The target was a DUF4327 family protein from Chroococcales, or possibly one domain of it, and the binder was an antibody Fv. All structures and binding effects described here were predicted by computation, and none was measured.

Target sequence: MTKQVAHPMAKFQRKAASLVESKVIKSSDNIWKLALLYGDEWAYWKQELLDFGFSMNDQVGDIIVVEEWDED

Starting design: VH: QVQLVQSGAEVKKPGASVKVSCKASGYDIGELILHWVRQAPGQRLEWMGDIHGYEGKTGYNQKFKGRVTITRDTSASTAYMELSSLRSEDTAVYYCARVKIHLMTSWGQGTLVTVSS VL: DIVMTQSPLSLPVTPGEPASISCRSRQSLVDSDGNNLLAWYLQKPGQSPQLLIYKASNRYSGVPDRFSGSGSGTDFTLKISRVEAEDVGVYYCFQYLETPRTFGGGTKLEIK

Co-folded model of the target and the binder:
Amino acid sequence: MTKQVAHPMAKFQRKAASLVESKVIKSSDNIWKLALLYGDEWAYWKQELLDFGFSMNDQVGDIIVVEEWDED
Amino acid sequence: QVQLVQSGAEVKKPGASVKVSCKASGYDIGELILHWVRQAPGQRLEWMGDIHGYEGKTGYNQKFKGRVTITRDTSASTAYMELSSLRSEDTAVYYCARVKIHLMTSWGQGTLVTVSS
Amino acid sequence: DIVMTQSPLSLPVTPGEPASISCRSRQSLVDSDGNNLLAWYLQKPGQSPQLLIYKASNRYSGVPDRFSGSGSGTDFTLKISRVEAEDVGVYYCFQYLETPRTFGGGTKLEIK
Repeated sequence: MTKQVAHPMAKFQRKAASLVESKVIKSSDNIWKLALLYGDEWAYWKQELLDFGFSMNDQVGDIIVVEEWDED
Repeated sequence: QVQLVQSGAEVKKPGASVKVSCKASGYDIGELILHWVRQAPGQRLEWMGDIHGYEGKTGYNQKFKGRVTITRDTSASTAYMELSSLRSEDTAVYYCARVKIHLMTSWGQGTLVTVSS
Repeated sequence: DIVMTQSPLSLPVTPGEPASISCRSRQSLVDSDGNNLLAWYLQKPGQSPQLLIYKASNRYSGVPDRFSGSGSGTDFTLKISRVEAEDVGVYYCFQYLETPRTFGGGTKLEIK
């Protein structure tokens, strides 16, 4: 593996997938609904999502299907 | 899901400026990353620059820096690309495109700009 | 700027037969994670470009299985296993490793 440490968004992505699997949230829900589940930490994750080009009106499922999170 | 609607075709004389708009329907442009790409007749696609809607930060292709200005108006949910000191070789279709994970995944319909004497 | 070169310039194909398009970059497109940051776009007549392939070999959502990408480093190939009439247009390779982003010169796929 050429990368020693997974991007922090990989952990965020796995948690989002887990929330969908446990039916706490739907993959068709807008991303902003995740704010209800993160509290004070949401500002950090929202900024990361915006930096990758996601919008709060995208679906949670759009996060789950990302194969790799590259800073480039 | 995002729809990008661009302003209509324009005819300009050499030396003039043109400002092409790109409106995002159903999305807050302040949450989008947009790129501008042009295509002269019969030629390849050419990347011009980008804007990060949240902070308004821009990046430009050095070929166009000094003549191109990319801006956005979050209250109108619209981005703009202005190209100044137009030349006949600037005749092209200009596109805006939404970027996710570094890739242009949704494109506007294109705006033909014709520069002629 | 990373120069991108495509071949052939024009590719007439009989419907139902395969097609293969080559793209070469003057510099390696491999990032620090080992990913090839090469994409393929199709521009159908009168339309805006559409994404087909990213990271050299990954099909974008909704792209038919007959499209496949391969290659690494500086040499890349797009293959269409059985060309259909709707595949007509100009195919562009695109590097997104560094700024400015650059496109290949295009390959026009035509039905003969």

Residues are numbered sequentially along each chain, without an antibody numbering scheme. Binder residues are labelled VH or VL.

In the starting model, VH lay along the target stretch from Leu50 to Asp58. VH Gly26, Tyr27 and Glu31 made hydrogen bonds there, while VH Arg98 and Lys100 formed salt bridges with target Asp58 and Asp62, respectively. VH Ile101 sat among hydrophobic side chains. VL faced the target's acidic C-terminal tail, where VL Lys55 paired with Glu68 and Asp70, and VL Asp31 and Asp33 lay near the like charge of Asp70.

## Mutant 1

VH E31R/I33H with VL D31H came out far behind the starting design in the prediction, and no reliable complex emerged. VH Glu31 had hydrogen-bonded to target Ser55 and the Met56 backbone, and VH Ile33 had rested against Gly53. Arginine cannot replace a carboxylate as a hydrogen-bond acceptor, which may have contributed, although the three mutations were not separated.

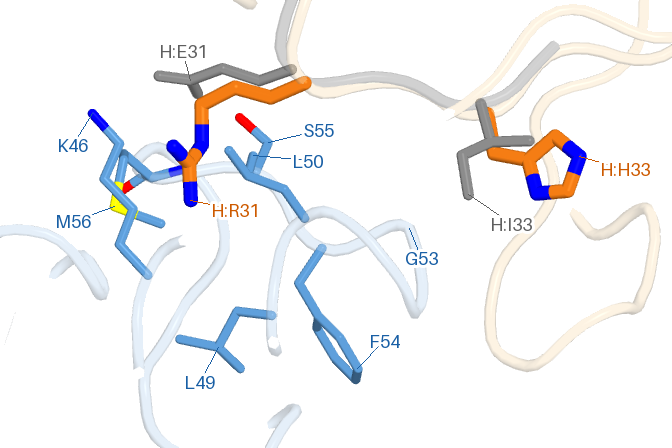
VH E31R/I33H overlaid on the earlier pose near target Gly53, Ser55 and Met56, with old side chains gray, new ones orange and target residues blue. Each close-up shows one of several predicted models, with close polar atoms joined by dashes; the discussion ignores those that don't recur across predictions.

## Mutant 2

Predicted binding was sharply reduced by VH Y27R/R98L with VL R101T. The mutant could not be placed with confidence. VH Tyr27 and Arg98 had both engaged target Asp58, and leucine could supply neither the arginine's salt bridge nor its hydrogen bond to the Gly53 backbone. VL Arg101 had only grazed target Asp72.

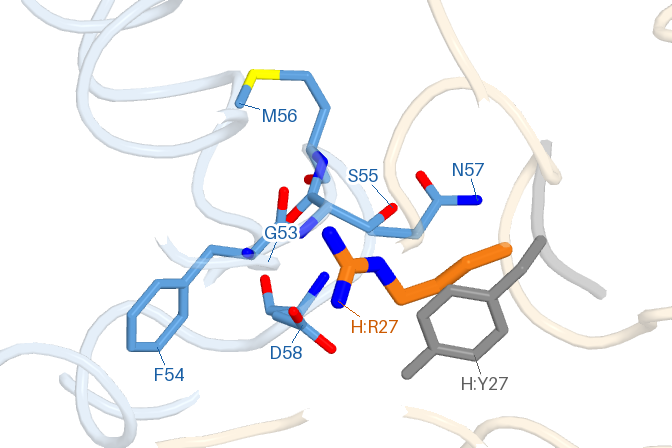
VH Y27R overlaid on the earlier pose, with target Ser55, Asn57 and Asp58.

## Mutant 3

VH Y54F/I101R with VL R101Y gave a large predicted loss and an uncertain binding mode. VH Ile101 had nestled among target Phe52, Phe54, Val66 and Trp69, so a charge in that greasy patch was a plausible cause. The mutations at VH Tyr54, beside target Gln47 and Leu50, and at the peripheral VL Arg101 could not be excluded.

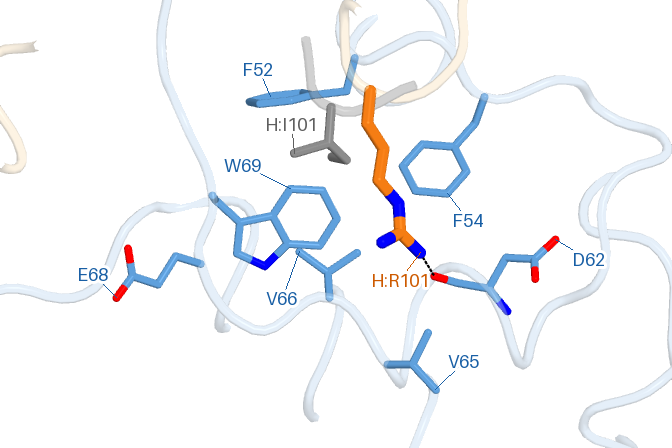
VH I101R with target Phe52, Phe54, Val66 and Trp69.

## Mutant 4

VH I101L improved predicted binding, and this mutant became the parent sequence. Leucine kept the main-chain hydrogen bond to target Phe52 and touched the same hydrophobic residues as isoleucine. The contacts therefore did not explain the gain, though branching farther from the backbone may have suited the patch better.

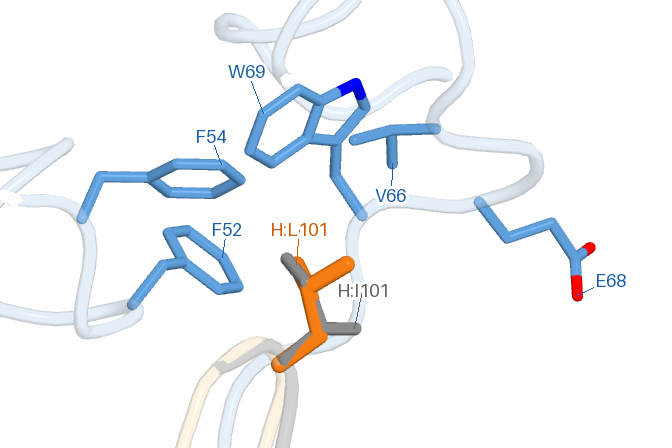
VH I101L with target Phe52, Phe54, Val66 and Trp69.

## Mutant 5

VH Y27L/R98A with VL N35R was predicted to be highly damaging, leaving no dependable model of the complex. Neither leucine nor alanine could reproduce the polar bonds of VH Tyr27 and Arg98 to target Asp58. VL Asn35 had hydrogen-bonded to Asp70, and any attraction of arginine to that acid was apparently insufficient to compensate.

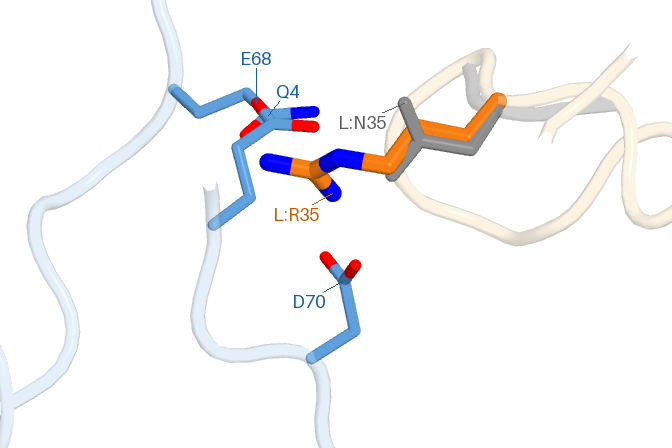
VL N35R overlaid on the earlier pose, with target Gln4, Glu68 and Asp70.

## Mutant 6

VH Y54E/K57D with VL D33S fell far behind the parent sequence in the prediction. VH Glu54 traded the tyrosine's contact with target Leu50 for a hydrogen bond to Gln47, and VH position 57 remained without a lasting contact. VL Ser33 removed a negative charge near target Asp70 and bonded to Gln4. These local changes did not clearly explain the loss, but the added VH acids may have been unwelcome against an acidic target.

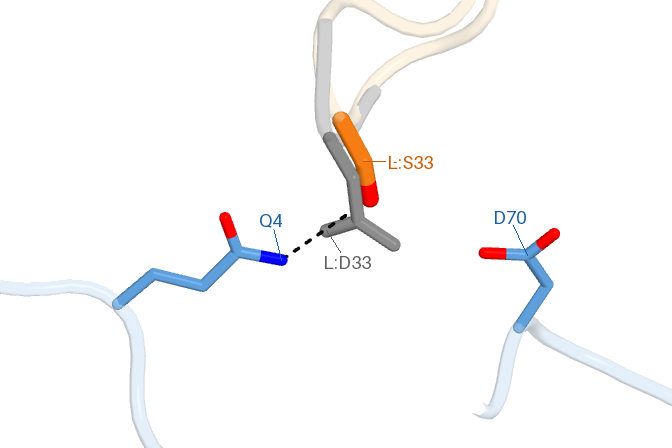
VL D33S with target Gln4 and Asp70.

## Mutant 7

A large predicted loss followed from VH I33L alone. Leucine still lay against target Gly53, but elsewhere VH His102 lost its hydrogen bond to the Asp70 backbone. Glycine lets a partner come close to the main chain, so even a change in branching may have shifted the fit and disturbed CDR-H3.

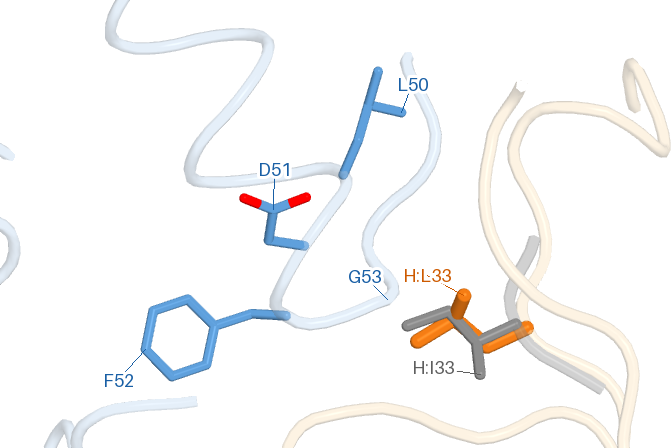
VH I33L with target Leu50, Phe52 and Gly53.

## Mutant 8

With VH Y27F/L32I and VL K55W, predicted binding was greatly reduced and the Fv found no well-defined position. Phenylalanine lacked the hydroxyl that VH Tyr27 had offered to target Asp58, and tryptophan lacked the charge that had paired VL Lys55 with Glu68 and Asp70. Either could have mattered, whereas VH Leu32 had only brushed Ser55.

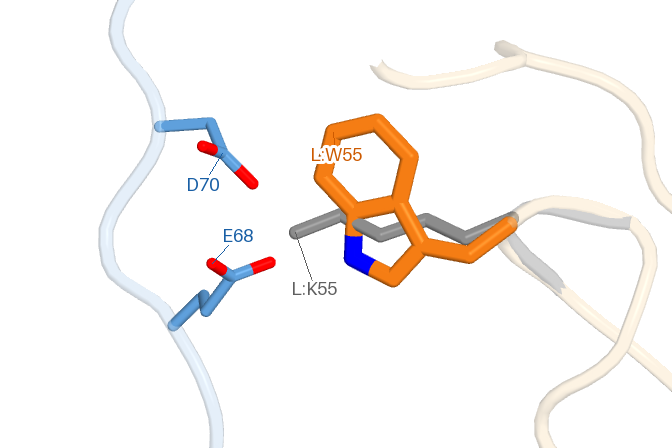
VL K55W overlaid on the earlier pose, with target Glu68 and Asp70.

## Mutant 9

VH Y54I/H102I with VL D33E came out behind in the prediction. VH Ile102 stayed against target Asp72 but lost the histidine's hydrogen bond to the Asp70 backbone. VH Ile54 gave up Leu50 for a faint contact with Gln47, and VL Glu33 left Gln4 while keeping a negative charge near Asp70. A new contact between VH Lys100 and target Gly53 apparently did not offset these changes.

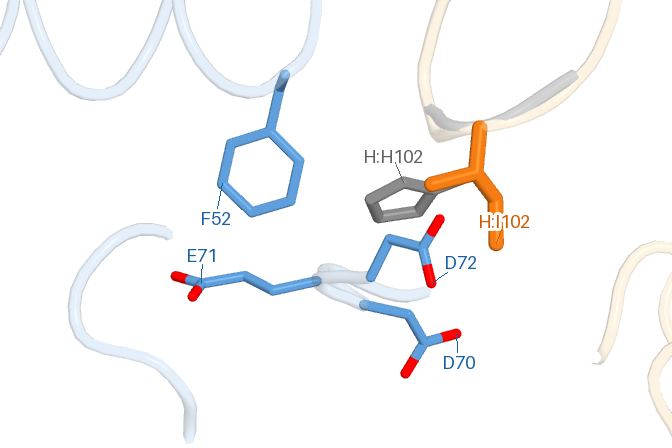
VH H102I with target Phe52, Asp70 and Asp72.

## Mutant 10

VL D31S/D33S/N36T was predicted to be advantageous and was carried forward into the parent sequence. VL Ser33 only skimmed target Asp70, where aspartate had placed a like charge, and VL positions 31 and 36 had no persistent contact before or after. Reduced repulsion between CDR-L1 and the acidic tail was the likeliest explanation. No single mutation could be credited, and D33S had also been present, with different companions, in mutant 6.

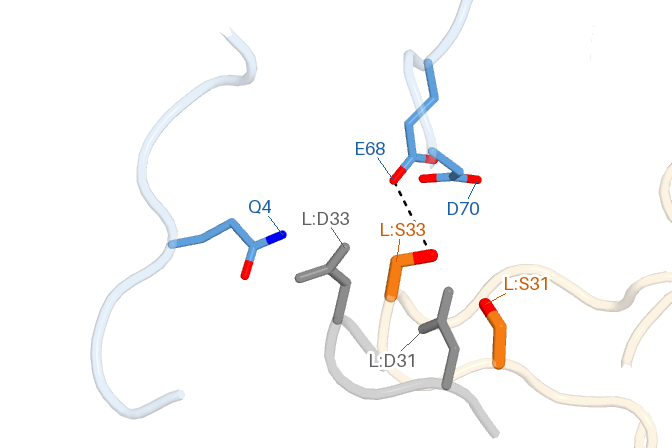
VL D31S/D33S with target Gln4, Glu68 and Asp70.

## Mutant 11

Predicted binding dropped steeply with VH Y27H/K100T and VL R101L. VH His27 stayed in the tyrosine's site but hydrogen-bonded to target Ser55 instead of Asp58. VH Thr100 kept the contact with Phe54 and lost the salt bridge to Asp62, while VL position 101 remained out of regular contact. Losing bonds to both aspartates probably accounted for the result.

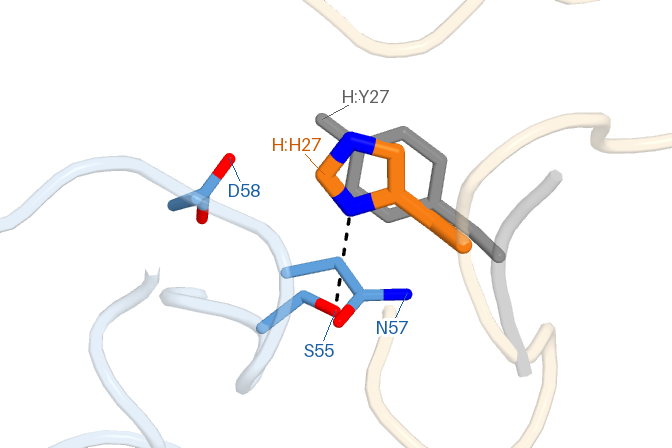
VH Y27H with target Ser55, Asn57 and Asp58.

## Mutant 12

VH Y54R left predicted binding essentially unchanged and was not retained. Arginine gave up the tyrosine's contact with target Leu50, lay against Gln47 and formed a salt bridge with Asp51. The ion pair may simply have balanced the lost hydrophobic contact.

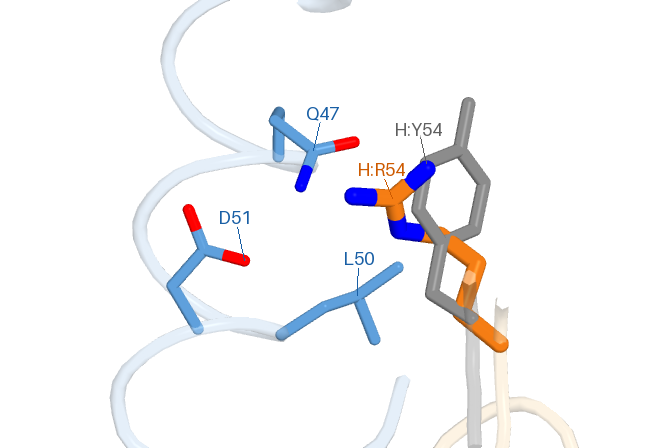
VH Y54R with target Gln47, Leu50 and Asp51.

## Mutant 13

VH G26H/Y27F/R98E was severely damaging in the prediction, and no credible arrangement of the complex was obtained. The mutations removed the VH Tyr27 hydroxyl and reversed the charge at VH position 98, both of which had served target Asp58. Replacing the flexible VH Gly26 may also have strained its backbone hydrogen bond to Asn57.

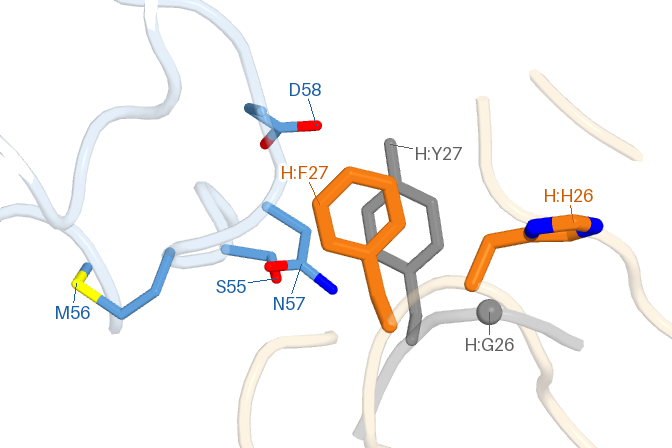
VH G26H/Y27F overlaid on the earlier pose, with target Ser55, Asn57 and Asp58.

## Mutant 14

VH H52S/V99E with VL Y54Q produced a predicted gain, and all three mutations entered the parent sequence. VH position 52 and the VL framework position 54 had no stable target contact in either form, and VH Glu99 only grazed Gly53. Elsewhere, VH His102 gained contact with target Phe52, VL Asn35 hydrogen-bonded to Asp72, and VL Leu37 settled against that residue. Contacts of VH Tyr54 with Leu50 and VL Asn58 with Glu67 disappeared. The benefit thus seemed indirect, perhaps a resettling of the loops around the target's tail.

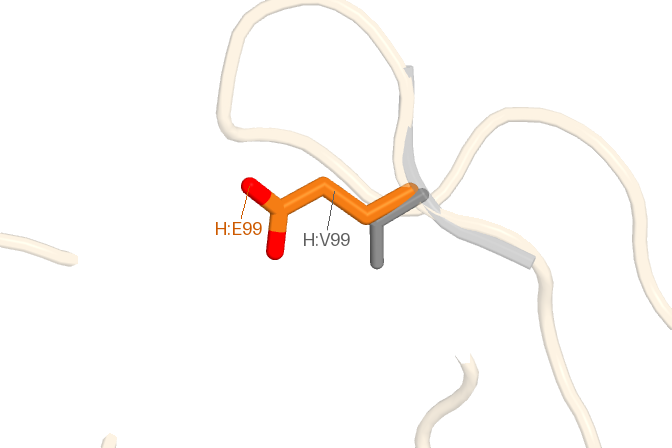
VH V99E, with no target residue close enough to be drawn.

## Mutant 15

VH E99H with VL S33N/N35H came out well behind the parent sequence, a large predicted loss. VL Ser31, Ser33 and Asn35 had each hydrogen-bonded to target Asp72, and all of these bonds vanished. VL Asn33 merely brushed Asp70 and Glu71, VL His35 leaned on Asp70, and VH His99 remained marginal. The larger CDR-L1 side chains may have dislodged the terminal aspartate.

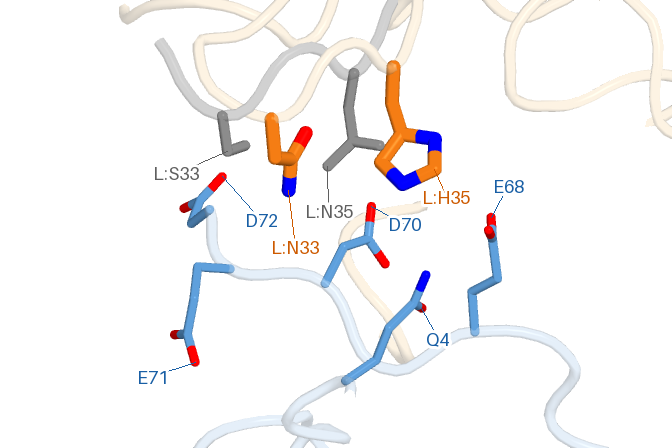
VL S33N/N35H with target Asp70, Glu71 and Asp72.

## Mutant 16

VL S31G was predicted to be tolerated, with no clear gain, so the parent sequence was kept. VL positions 31 and 35 lost their hydrogen bonds to target Asp72, but VL Ser32 and the backbone of VL Ser33 formed new ones. The loop seemed able to hold this residue in more than one way.

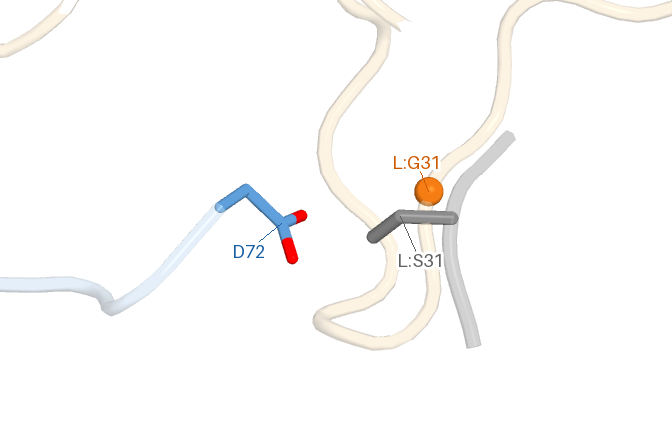
VL S31G with target Asp72.

## Mutant 17

VH R98N with VL S33K/N35F strongly reduced predicted binding, and the placement of the Fv became unreliable. Asparagine was too short and lacked the charge to stand in for VH Arg98 at target Asp58. Bulky side chains also replaced two VL residues that had hydrogen-bonded to Asp72, so both regions may have suffered.

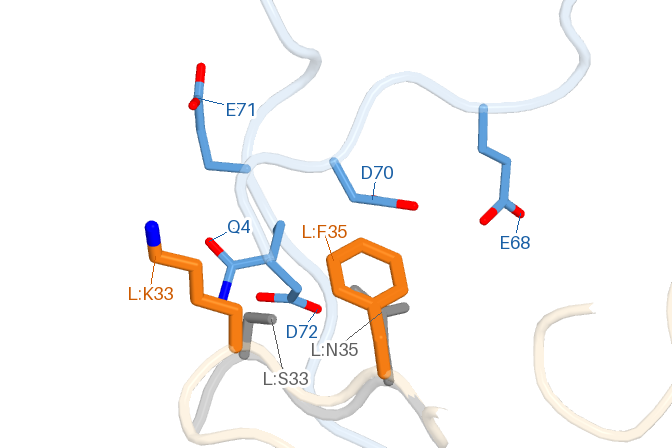
VL S33K/N35F overlaid on the earlier pose, with target Asp70, Glu71 and Asp72.

## Mutant 18

For VH Y27F/L32P/R98L the predicted loss was large, again without a trustworthy complex. The VH side chains that had bonded to target Asp58 both became nonpolar. VH Leu32 had made only slight contact with Ser55, but proline could have distorted CDR-H1.

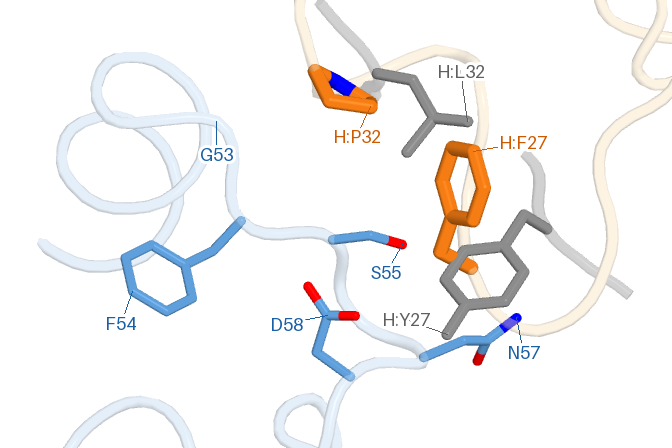
VH Y27F/L32P overlaid on the earlier pose, with target Gly53, Ser55 and Asp58.

## Final design and target preferences

The best design was mutant 14, which carried VH H52S/V99E/I101L and VL D31S/D33S/N36T/Y54Q. It came out far ahead of the starting design in the prediction, with a confidently modelled interface.

Final design: VH: QVQLVQSGAEVKKPGASVKVSCKASGYDIGELILHWVRQAPGQRLEWMGDISGYEGKTGYNQKFKGRVTITRDTSASTAYMELSSLRSEDTAVYYCAREKLHLMTSWGQGTLVTVSS VL: DIVMTQSPLSLPVTPGEPASISCRSRQSLVSSSGNTLLAWYLQKPGQSPQLLIQKASNRYSGVPDRFSGSGSGTDFTLKISRVEAEDVGVYYCFQYLETPRTFGGGTKLEIK

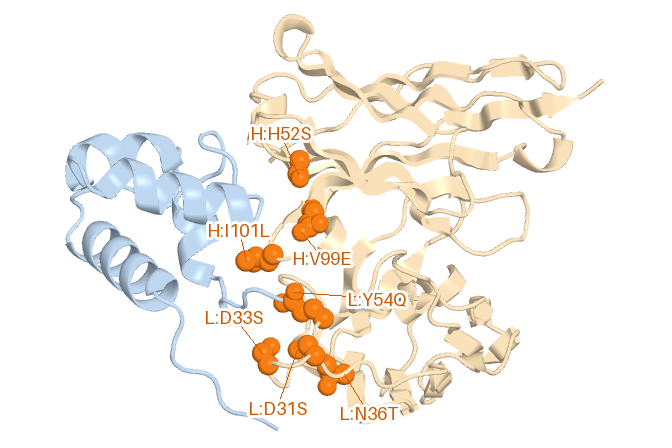
The whole final complex, with the target pale blue, the binder pale orange and side chains that differ from the start shown as orange spheres.

The predictions favored a hydrophobic anchor surrounded by polar partners for the target's acids. At VH position 101, leucine was preferred to isoleucine against target Phe52, Phe54, Val66 and Trp69, whereas at VH position 33 isoleucine was strongly preferred beside Gly53. Target Asp58 appeared to want the hydroxyl of VH Tyr27 and the charge of VH Arg98. Every mutant altering either fared far worse, although neither was changed alone. With similar caution, the results supported keeping VH Gly26 and Glu31 along the Ser55 to Asn57 loop, VH Lys100 opposite Asp62, VH His102 at the Asp70 backbone, and VL Lys55 opposite Glu68 and Asp70.

Around the acidic tail, the predictions favored small, neutral residues in CDR-L1: serine or glycine at VL position 31, serine at 33 and asparagine at 35. VH position 54 accepted arginine as readily as tyrosine. The changes to avoid, judged mostly from combined mutations, were acids or bulky side chains in CDR-L1 near Asp70 and Asp72, a charge in the hydrophobic patch, and loss of the partners of Asp58 and Asp62.